Engineer: This site on a Bacillota acylphosphatase combines exposed glycine backbone, aromatic rings and positively charged arginines. How does a nanobody accommodate all three?

The target is: MVLRYHMLVSGLVQGVGFRYFVWQNALRLHLTGWVKNLDSGDVELEAEGPADQLDTFIKQVEKGSRFSRVEFVKVDAIEPTHSHSFEILN

The starting nanobody is: QVQLQESGGGSVQAGGSLRLSCVASGSIFSIDIMDWYRQAPGKQRELVAGIAGNGNTHYGDFVKGRFTISRDNAKNTVYLQMDSLKPEDTAVYYCAAIITTASGLVLYYWGHGTQVTVSS

Predicted starting complex, target first:
């Protein structure tokens, strides 16, 4: 079953390579969507794919990358858009 | 385009010191991470040290205490101060970075490497 999630990630997540980390994990798990920095200091993303790959992806995002510290992750289910790539938007 | 250029390599006697520099040039908005890697002949490339945009650092187990990474954000430059050098530190040292370009791309860049040779 293909699902799509919107995620908002708070903490020390900008300027530490976190968007690149998200992008690498999405590609490894064959997910599509996008990730971007927000002016608030949060990182926003959408990811689409099989449910079990998305569960793995969410756990990796919660764990964070080498220099990041993830403090809060809000996850909301949204309608799939049938996207074909995973992009860093800014 | 962004380019990374290493400098400061050379030959030293065991116990000596070298300071490596890595300069990022081009259309750069920010540098998220700068890393130093090294590769000796016949060995896999290994992480020596890394520094994030917030100043946080990380060192490989074999170099902790002997090497110090630092950055000068105004110059887009990262330094690796290498003290108490050993013959085992002989390798090509590479700079690598995760960079956000002025156009908003987030890309992984590598330099060409600089040779460090430590004689007994």
């Amino acid at each position: 079953m293909v699902l799509r999630y919107h995620m908002l990630v708070s903490g020390l997540v900008q300027g530490v390579g976190f968007r690149y980390f998200v992008w690498q994990n999405a590609l490894r798990l064959h997910l599509t969507g996008w990730v971007k920095n927000l002016d608030s200091g949060d990182v926003e993303l959408e990811a689409e794919g099989p449910a079990d790959q998305l569960d793995t992806f969410i756990k990796q995002v919660e764990k964070g990358s080498r220099f990041s510290r993830v403090e809060f992750v809000k996850v909301d289910a949204i309608e799939p858009t049938h996207s074909h790539s995973f992009e860093i938007l800014n | 385009q962004v380019q990374l250029q290493e400098s400061g390599g050379g030959s030293v006697q065991a116990g000596g010191s070298l300071r490596l520099s890595c300069v990022a040039s081009g259309s750069i908005f920010s540098i998220d991470i700068m890393d130093w890697y090294r590769q000796a002949p016949g060995k896999q490339r290994e992480l020596v040290a890394g520094i994030a945009g917030n100043g946080n650092t990380h060192y490989g187990d074999f170099v902790k205490g002997r090497f110090t990474i630092s950055r000068d954000n105004a110059k887009n430059t990262v330094y690796l101060q290498m003290d108490s050098l050993k013959p085992e530190d002989t390798a090509v040292y590479y700079c690598a970075a995760i960079i956000t370009t002025a156009s908003g791309l987030v890309l992984y860049y590598w330099g060409h490497g600089t040779q460090v040779t430590v004689s007994s």

Analyst: The structures and outcomes here come from computed predictions, not from measured affinities. Each round modifies the parent, the best design so far. Substitutions are always in the binder, and numbering runs sequentially along each chain, without an antibody scheme.

Engineer: What comes of Asp32Glu in CDR1 with Gly50Asp and Gly53Pro in CDR2?

Analyst: They are predicted to destabilize the complex greatly. In the parent, Asp32 hydrogen-bonds to the backbone of target Gly17 and pairs with target Arg19, while Gly53 bonds backbone to backbone with target Gly15. The variant cannot be placed reliably. Proline could disrupt that backbone bond, but any of the three may be responsible.

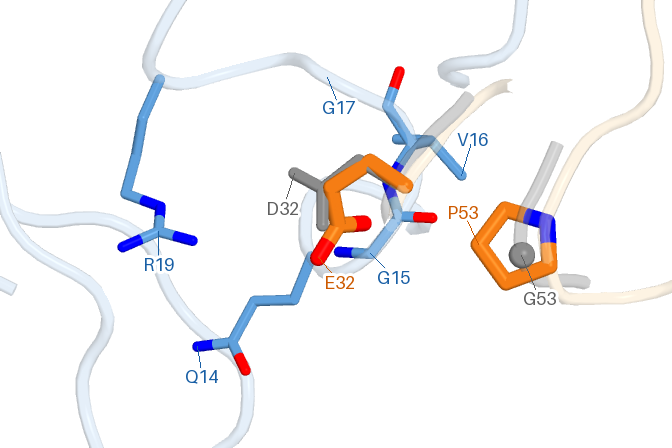
Asp32Glu and Gly53Pro are overlaid on the parent's pose near target Gly15, Gly17 and Arg19, with old side chains gray, new ones orange and target residues blue. Here and below, any dashes link polar atoms that lie close in one sampled model; the text counts only contacts that most of the models share.

Engineer: And Asp32Glu with Ile33Thr and Gly53Met?

Analyst: Predicted binding is about the same, so the parent stays. Glu32 keeps the hydrogen bond and salt bridge but leaves target Val16. Thr33 holds target Val16 and Phe67 while losing Gly17. Met53 keeps the backbone bond and packs against target Gly15, suggesting room for a side chain there.

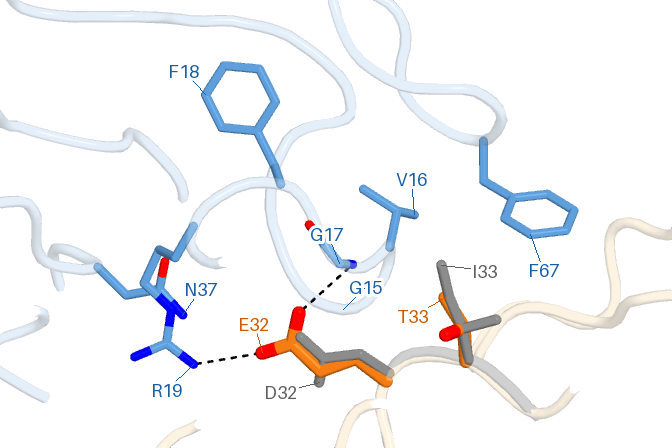
Asp32Glu and Ile33Thr appear beside target Val16, Gly17, Arg19 and Phe67.

Engineer: What about Ile33Val, with Val106Ile and Tyr108Leu in CDR3?

Analyst: This set is predicted to strengthen binding and becomes the parent. Val33 retains target Val16 and Phe67 but loses Gly17. Ile106 keeps target Ile88 but loses Tyr20, which Leu108 still contacts. Binder His58 gains packing against target Arg66, while Asp32 and Thr100 lose their polar links to target Arg19. These contacts don't readily explain the gain.

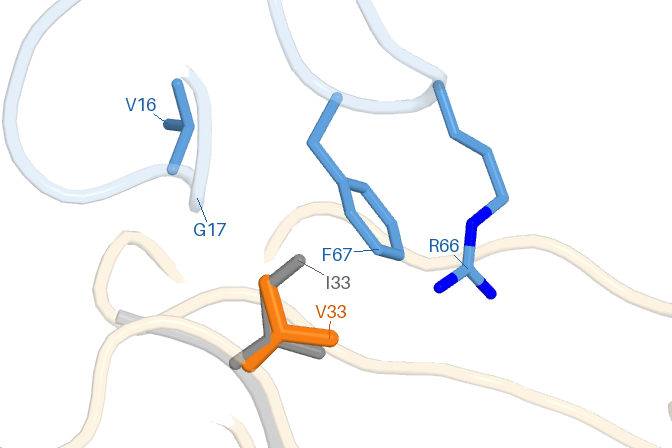
Ile33Val is shown with target Val16, Gly17, Arg66 and Phe67.

Engineer: How do His58Glu in CDR2 and Thr100Gln and Leu107Gly in CDR3 fare?

Analyst: The variant outperforms the parent in silico, and all three carry forward. His58 only packed against target Arg66 and Phe67; negatively charged Glu58 forms a salt bridge with the arginine and still meets the ring. Gln100 hydrogen-bonds to target Arg19, where the shorter threonine had no stable contact. Position 107 still just grazes target Tyr20, so the new polar links are the likelier cause.

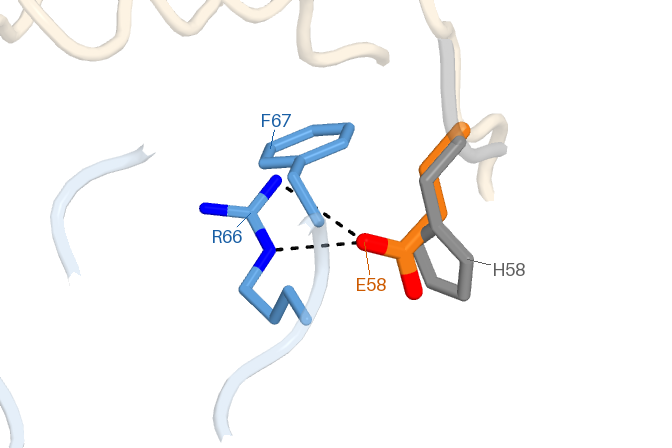
His58Glu is shown beside target Arg66 and Phe67.

Engineer: What follows from Asp35Leu in CDR1, Ala52Gly in CDR2 and Leu108Asn?

Analyst: Binding is predicted to weaken sharply. Leu35 contacts target Phe67 but gives up the aspartate's salt bridge to Arg66. Gly52 lacks the methyl group that rested against target Val16 and Phe67. Asn108 still meets target Tyr20. Losing both a charge pair and a snug nonpolar contact plausibly explains the drop.

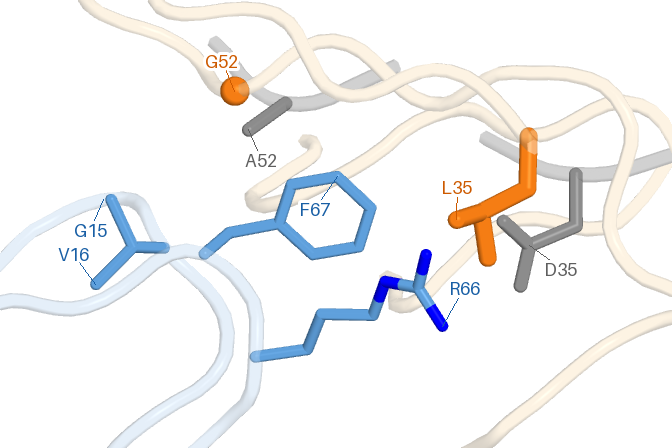
Ala52Gly and Asp35Leu appear with target Val16, Arg66 and Phe67.

Engineer: And Asp35Tyr, Ala52Gln and Gly107Ser?

Analyst: That design is far less likely to bind, by the model, and has no dependable pose. Tyrosine cannot replace the charge facing target Arg66, and glutamine may crowd the alanine's space beside target Val16 and Phe67.

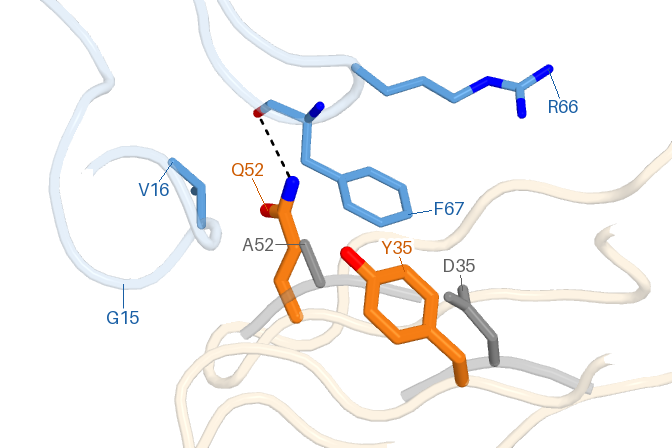
Ala52Gln and Asp35Tyr are drawn with target Val16, Arg66 and Phe67.

Engineer: What do Glu58Phe, Gln100Leu and Leu108Asp do?

Analyst: They are predicted to destabilize the complex severely. Phe58 keeps target Phe67 but loses the Arg66 salt bridge, and Leu100 cannot reproduce the hydrogen bond to target Arg19. Asp108 still contacts target Tyr20, placing a charge against the ring. Both arginines lose a polar partner, which probably matters.

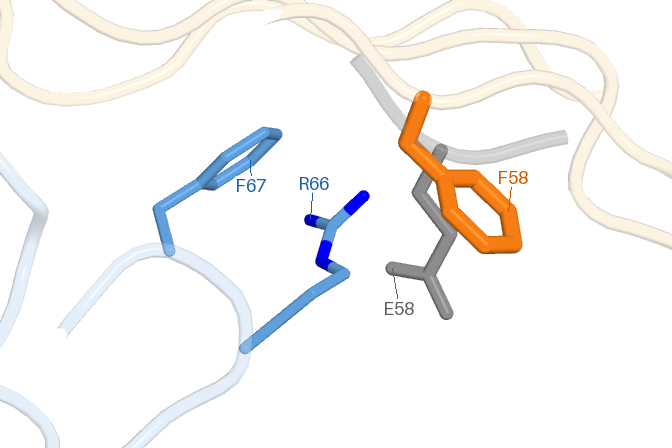
Glu58Phe is shown near target Arg66 and Phe67.

Engineer: How about Ile51Leu in CDR2, with Glu58His and Gly107Phe?

Analyst: This round underperforms in silico. His58 packs against target Arg66 and Phe67 without the salt bridge. Position 51 stays at the fringe of target Phe67, and Phe107 only brushes target Tyr20 and Trp23. The missing charge is the clearest suspect.

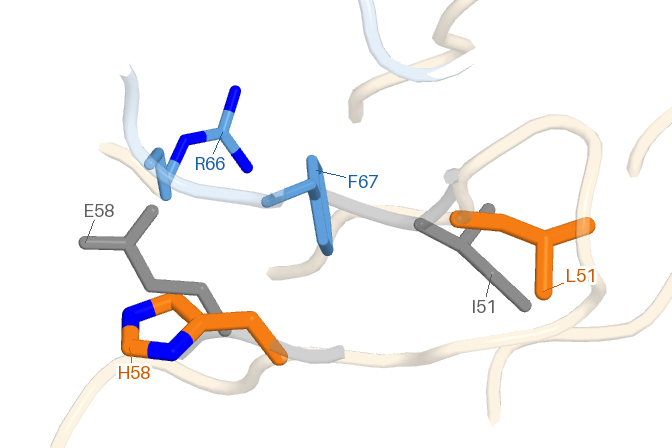
Glu58His and Ile51Leu appear beside target Arg66 and Phe67.

Engineer: And Asn56Tyr in CDR2, with Ile106Val and Leu108His?

Analyst: The model sees little difference, so the parent is retained. Tyr56 turns a glancing contact with target Leu12 into packing, while Val106 keeps target Tyr20 and Ile88 but loses Arg19. His108 meets target Tyr20 as leucine did. Gain and loss may cancel.

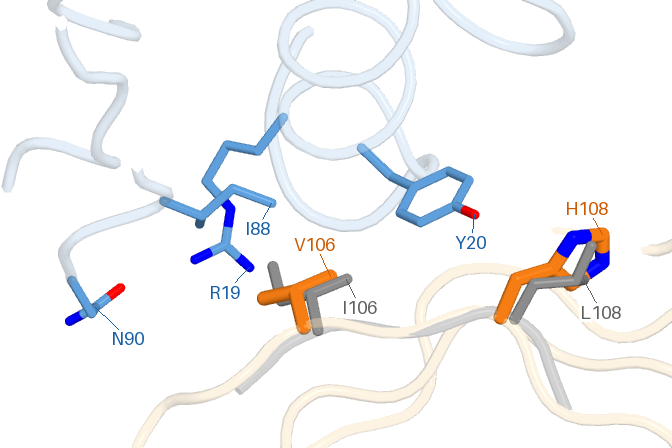
Ile106Val and Leu108His are drawn with target Arg19, Tyr20 and Ile88.

Engineer: What happens with Gly53Ser and Thr57Gly in CDR2, plus Leu108Tyr?

Analyst: They are predicted to stabilize the complex, giving a new parent. Gly53 had only a marginal contact with target Gly15 in the preceding parent. Ser53 packs against it, restores the backbone-to-backbone bond and adds a hydrogen bond to its backbone, as a small hydroxyl side chain can. Position 57 still skims target Phe67, and Tyr108 keeps target Tyr20. Serine looks the likeliest contributor, though it isn't isolated.

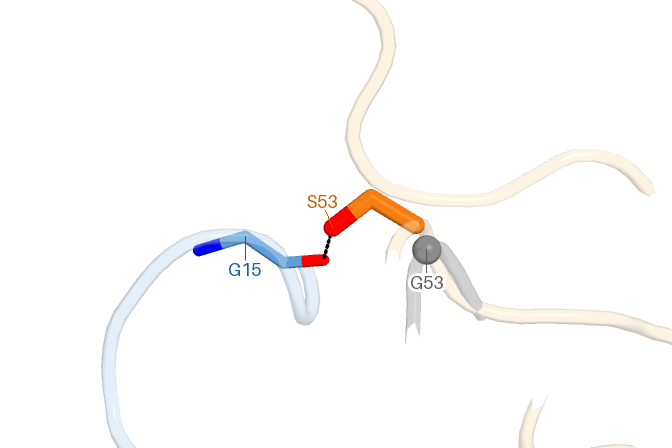
Gly53Ser is shown with target Gly15.

Engineer: What about Ser30Thr in CDR1, with Asp32Glu and Gly107Ile?

Analyst: By the model, this variant is less likely to bind. Glu32 gains a salt bridge to target Arg19 but loses Val16, and binder Ser53 stops packing against target Gly15. Thr30 and Ile107 offer little contact. The added charge pair may not repay a looser fit along the target's glycine loop.

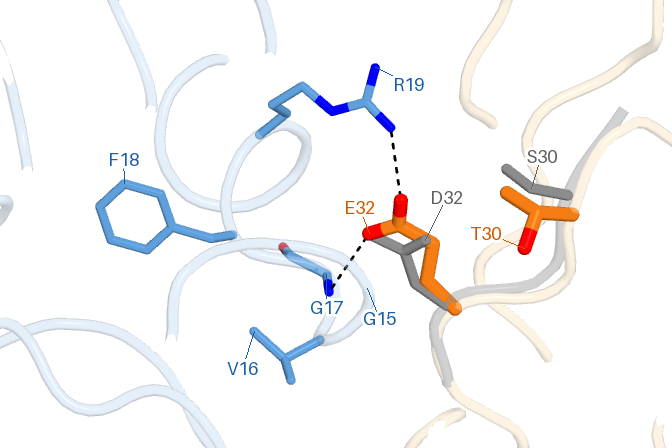
Asp32Glu and Ser30Thr appear near target Gly15, Val16, Gly17 and Arg19.

Engineer: And Ile51Pro, Gly57Trp and Tyr108Arg?

Analyst: The combination underperforms badly in silico, with no reliable placement. Ile51 and Gly57 hardly met target Phe67, whereas Tyr108 rested on target Tyr20. Proline or bulky tryptophan might distort CDR2, but there are no new contacts to judge from.

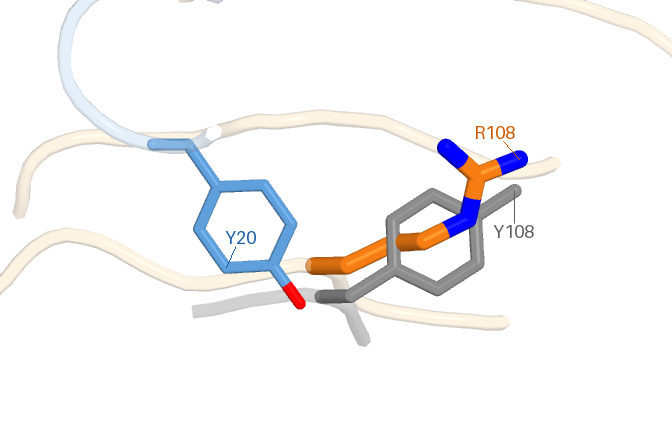
Tyr108Arg is drawn with target Tyr20.

Engineer: How do Gly50Val, Ala52Gln and Gly107Tyr fare?

Analyst: They are predicted to weaken binding greatly. The nanobody adopts a different pose: Gln52 hydrogen-bonds to target Gln24 instead of packing against Val16 and Phe67, Val50 grazes target Arg28, and Tyr107 has no steady partner. Extra bulk at 50 and 52 may prevent the original fit.

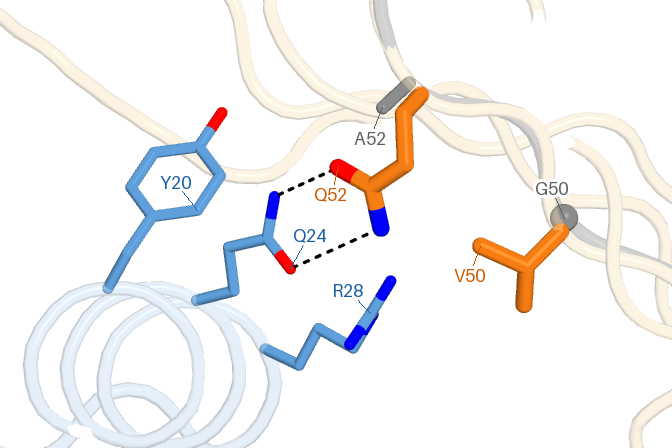
Ala52Gln and Gly50Val appear with target Tyr20, Gln24 and Arg28, with the parent overlaid on the variant's pose.

Engineer: What of Val33Gln, Gly57Asp and Tyr108Met?

Analyst: The model makes binding much less likely. Gln33 keeps target Phe67 but loses Val16, and binder Ser53 loses its packing against target Gly15. Asp57 stays peripheral, and Met108 still meets target Tyr20. Glutamine may fit poorly where the beta-branched isoleucine, threonine and valine all reached both nonpolar partners.

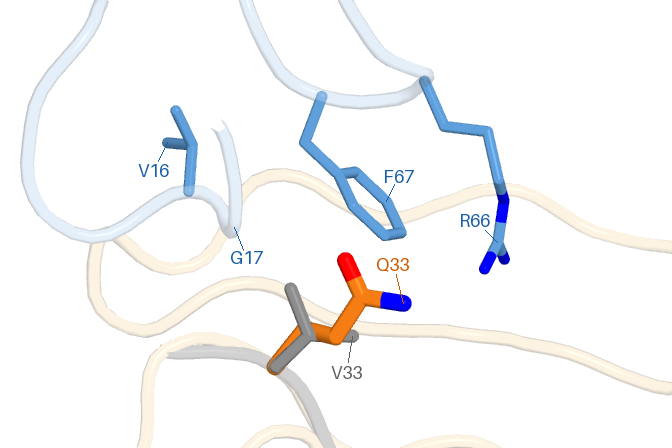
Val33Gln is shown with target Val16, Gly17, Arg66 and Phe67.

Engineer: And Ser30Pro, Ala52Met and Gly57Asn?

Analyst: These are predicted to destabilize the complex heavily, leaving no trustworthy pose. Of the replaced residues, only Ala52 packed closely, against target Val16 and Phe67. Methionine may be too large there, although proline could also disturb CDR1.

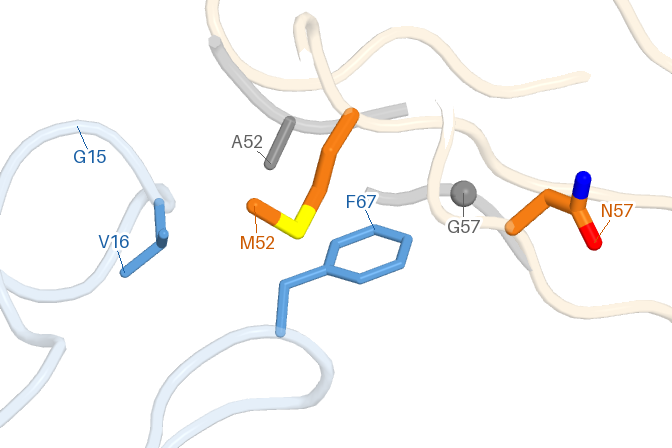
Ala52Met and Gly57Asn are drawn with target Gly15, Val16 and Phe67.

Engineer: What comes of Asn56Gly, Glu58Asp and Gly107Ile?

Analyst: Binding is predicted to weaken. Asp58 preserves both the salt bridge to target Arg66 and the Phe67 contact. Positions 56 and 107 lose only faint contacts, while Ser53 no longer packs against target Gly15. The shorter acid might shift CDR2, but the evidence is thin.

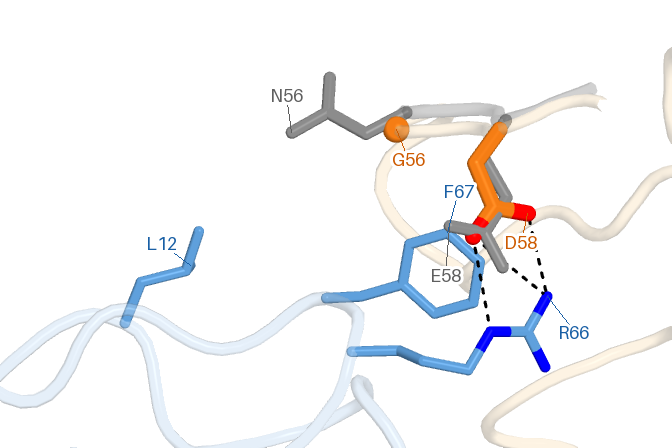
Glu58Asp and Asn56Gly appear beside target Leu12, Arg66 and Phe67.

Engineer: And Glu58Asp with Gly57Thr and Gln100Thr?

Analyst: That set underperforms the parent in silico. Asp58 again pairs with target Arg66 and Thr57 stays marginal, but Thr100 loses the hydrogen bond to target Arg19. Binder Ile106 also leaves that arginine, and Ser53 loses its packing against target Gly15. Reduced reach may be the cost.

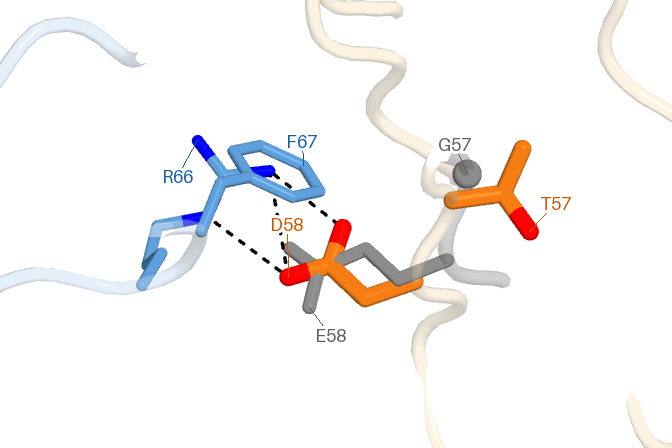
Glu58Asp and Gly57Thr are shown with target Arg66 and Phe67.

Engineer: What about Gly57Thr, Glu58His and Gln100Asn?

Analyst: This design is less likely to bind, by the model. Asn100 keeps the hydrogen bond to target Arg19, but His58 forfeits the salt bridge to target Arg66. Thr57 adds little. Binder Ala52 loses target Val16, and Ser53 loses its packing and backbone-to-backbone bond with target Gly15, suggesting a looser CDR2 fit.

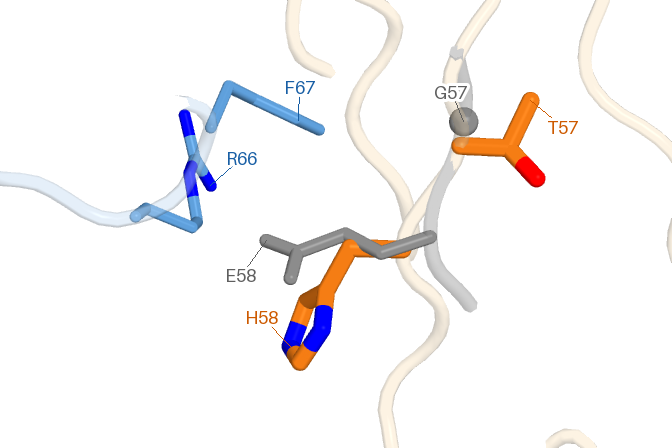
Glu58His and Gly57Thr appear near target Arg66 and Phe67.

Engineer: Which design is best overall?

Analyst: The parent from round ten, which far outperforms the start in silico and has a confidently predicted interface. It carries Ile33Val, Gly53Ser, Thr57Gly, His58Glu, Thr100Gln, Val106Ile and Leu107Gly, with position 108 back to tyrosine.

Its sequence is: QVQLQESGGGSVQAGGSLRLSCVASGSIFSIDVMDWYRQAPGKQRELVAGIASNGNGEYGDFVKGRFTISRDNAKNTVYLQMDSLKPEDTAVYYCAAIIQTASGLIGYYWGHGTQVTVSS

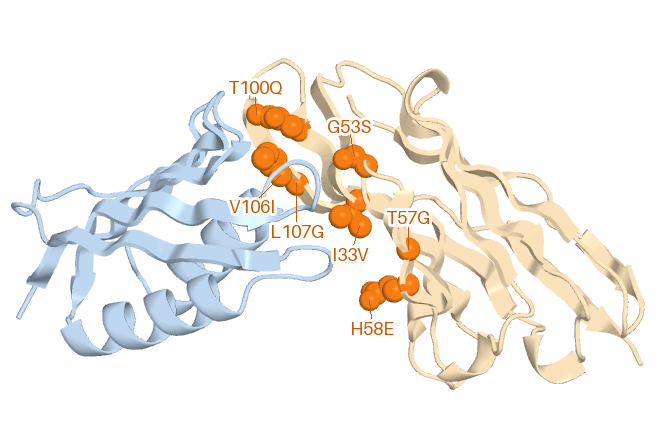
The whole complex shows the target in pale blue and the binder in pale orange, with side chains that differ from the start as orange spheres.

Engineer: So what does this target want from a binder?

Analyst: The predictions favor acids at binder positions 35 and 58 around target Arg66, preferably glutamate at 58, and a long polar residue such as Gln100 for target Arg19. They favor compact nonpolar Val33 and Ala52 against target Val16 and Phe67, with Asp32 and Ser53 bonding to the backbone of target Gly17 and Gly15, respectively. Binder Ile98, Ile106 and Tyr108 supply nonpolar and aromatic surface for target Tyr20, with Ile106 also reaching target Arg19 and Ile88.

The substitutions come in groups, so individual preferences remain inferences. Still, the predictions argue against removing either acid facing target Arg66, enlarging or shrinking Ala52, placing glutamine at 33, or introducing proline into CDR1 or CDR2.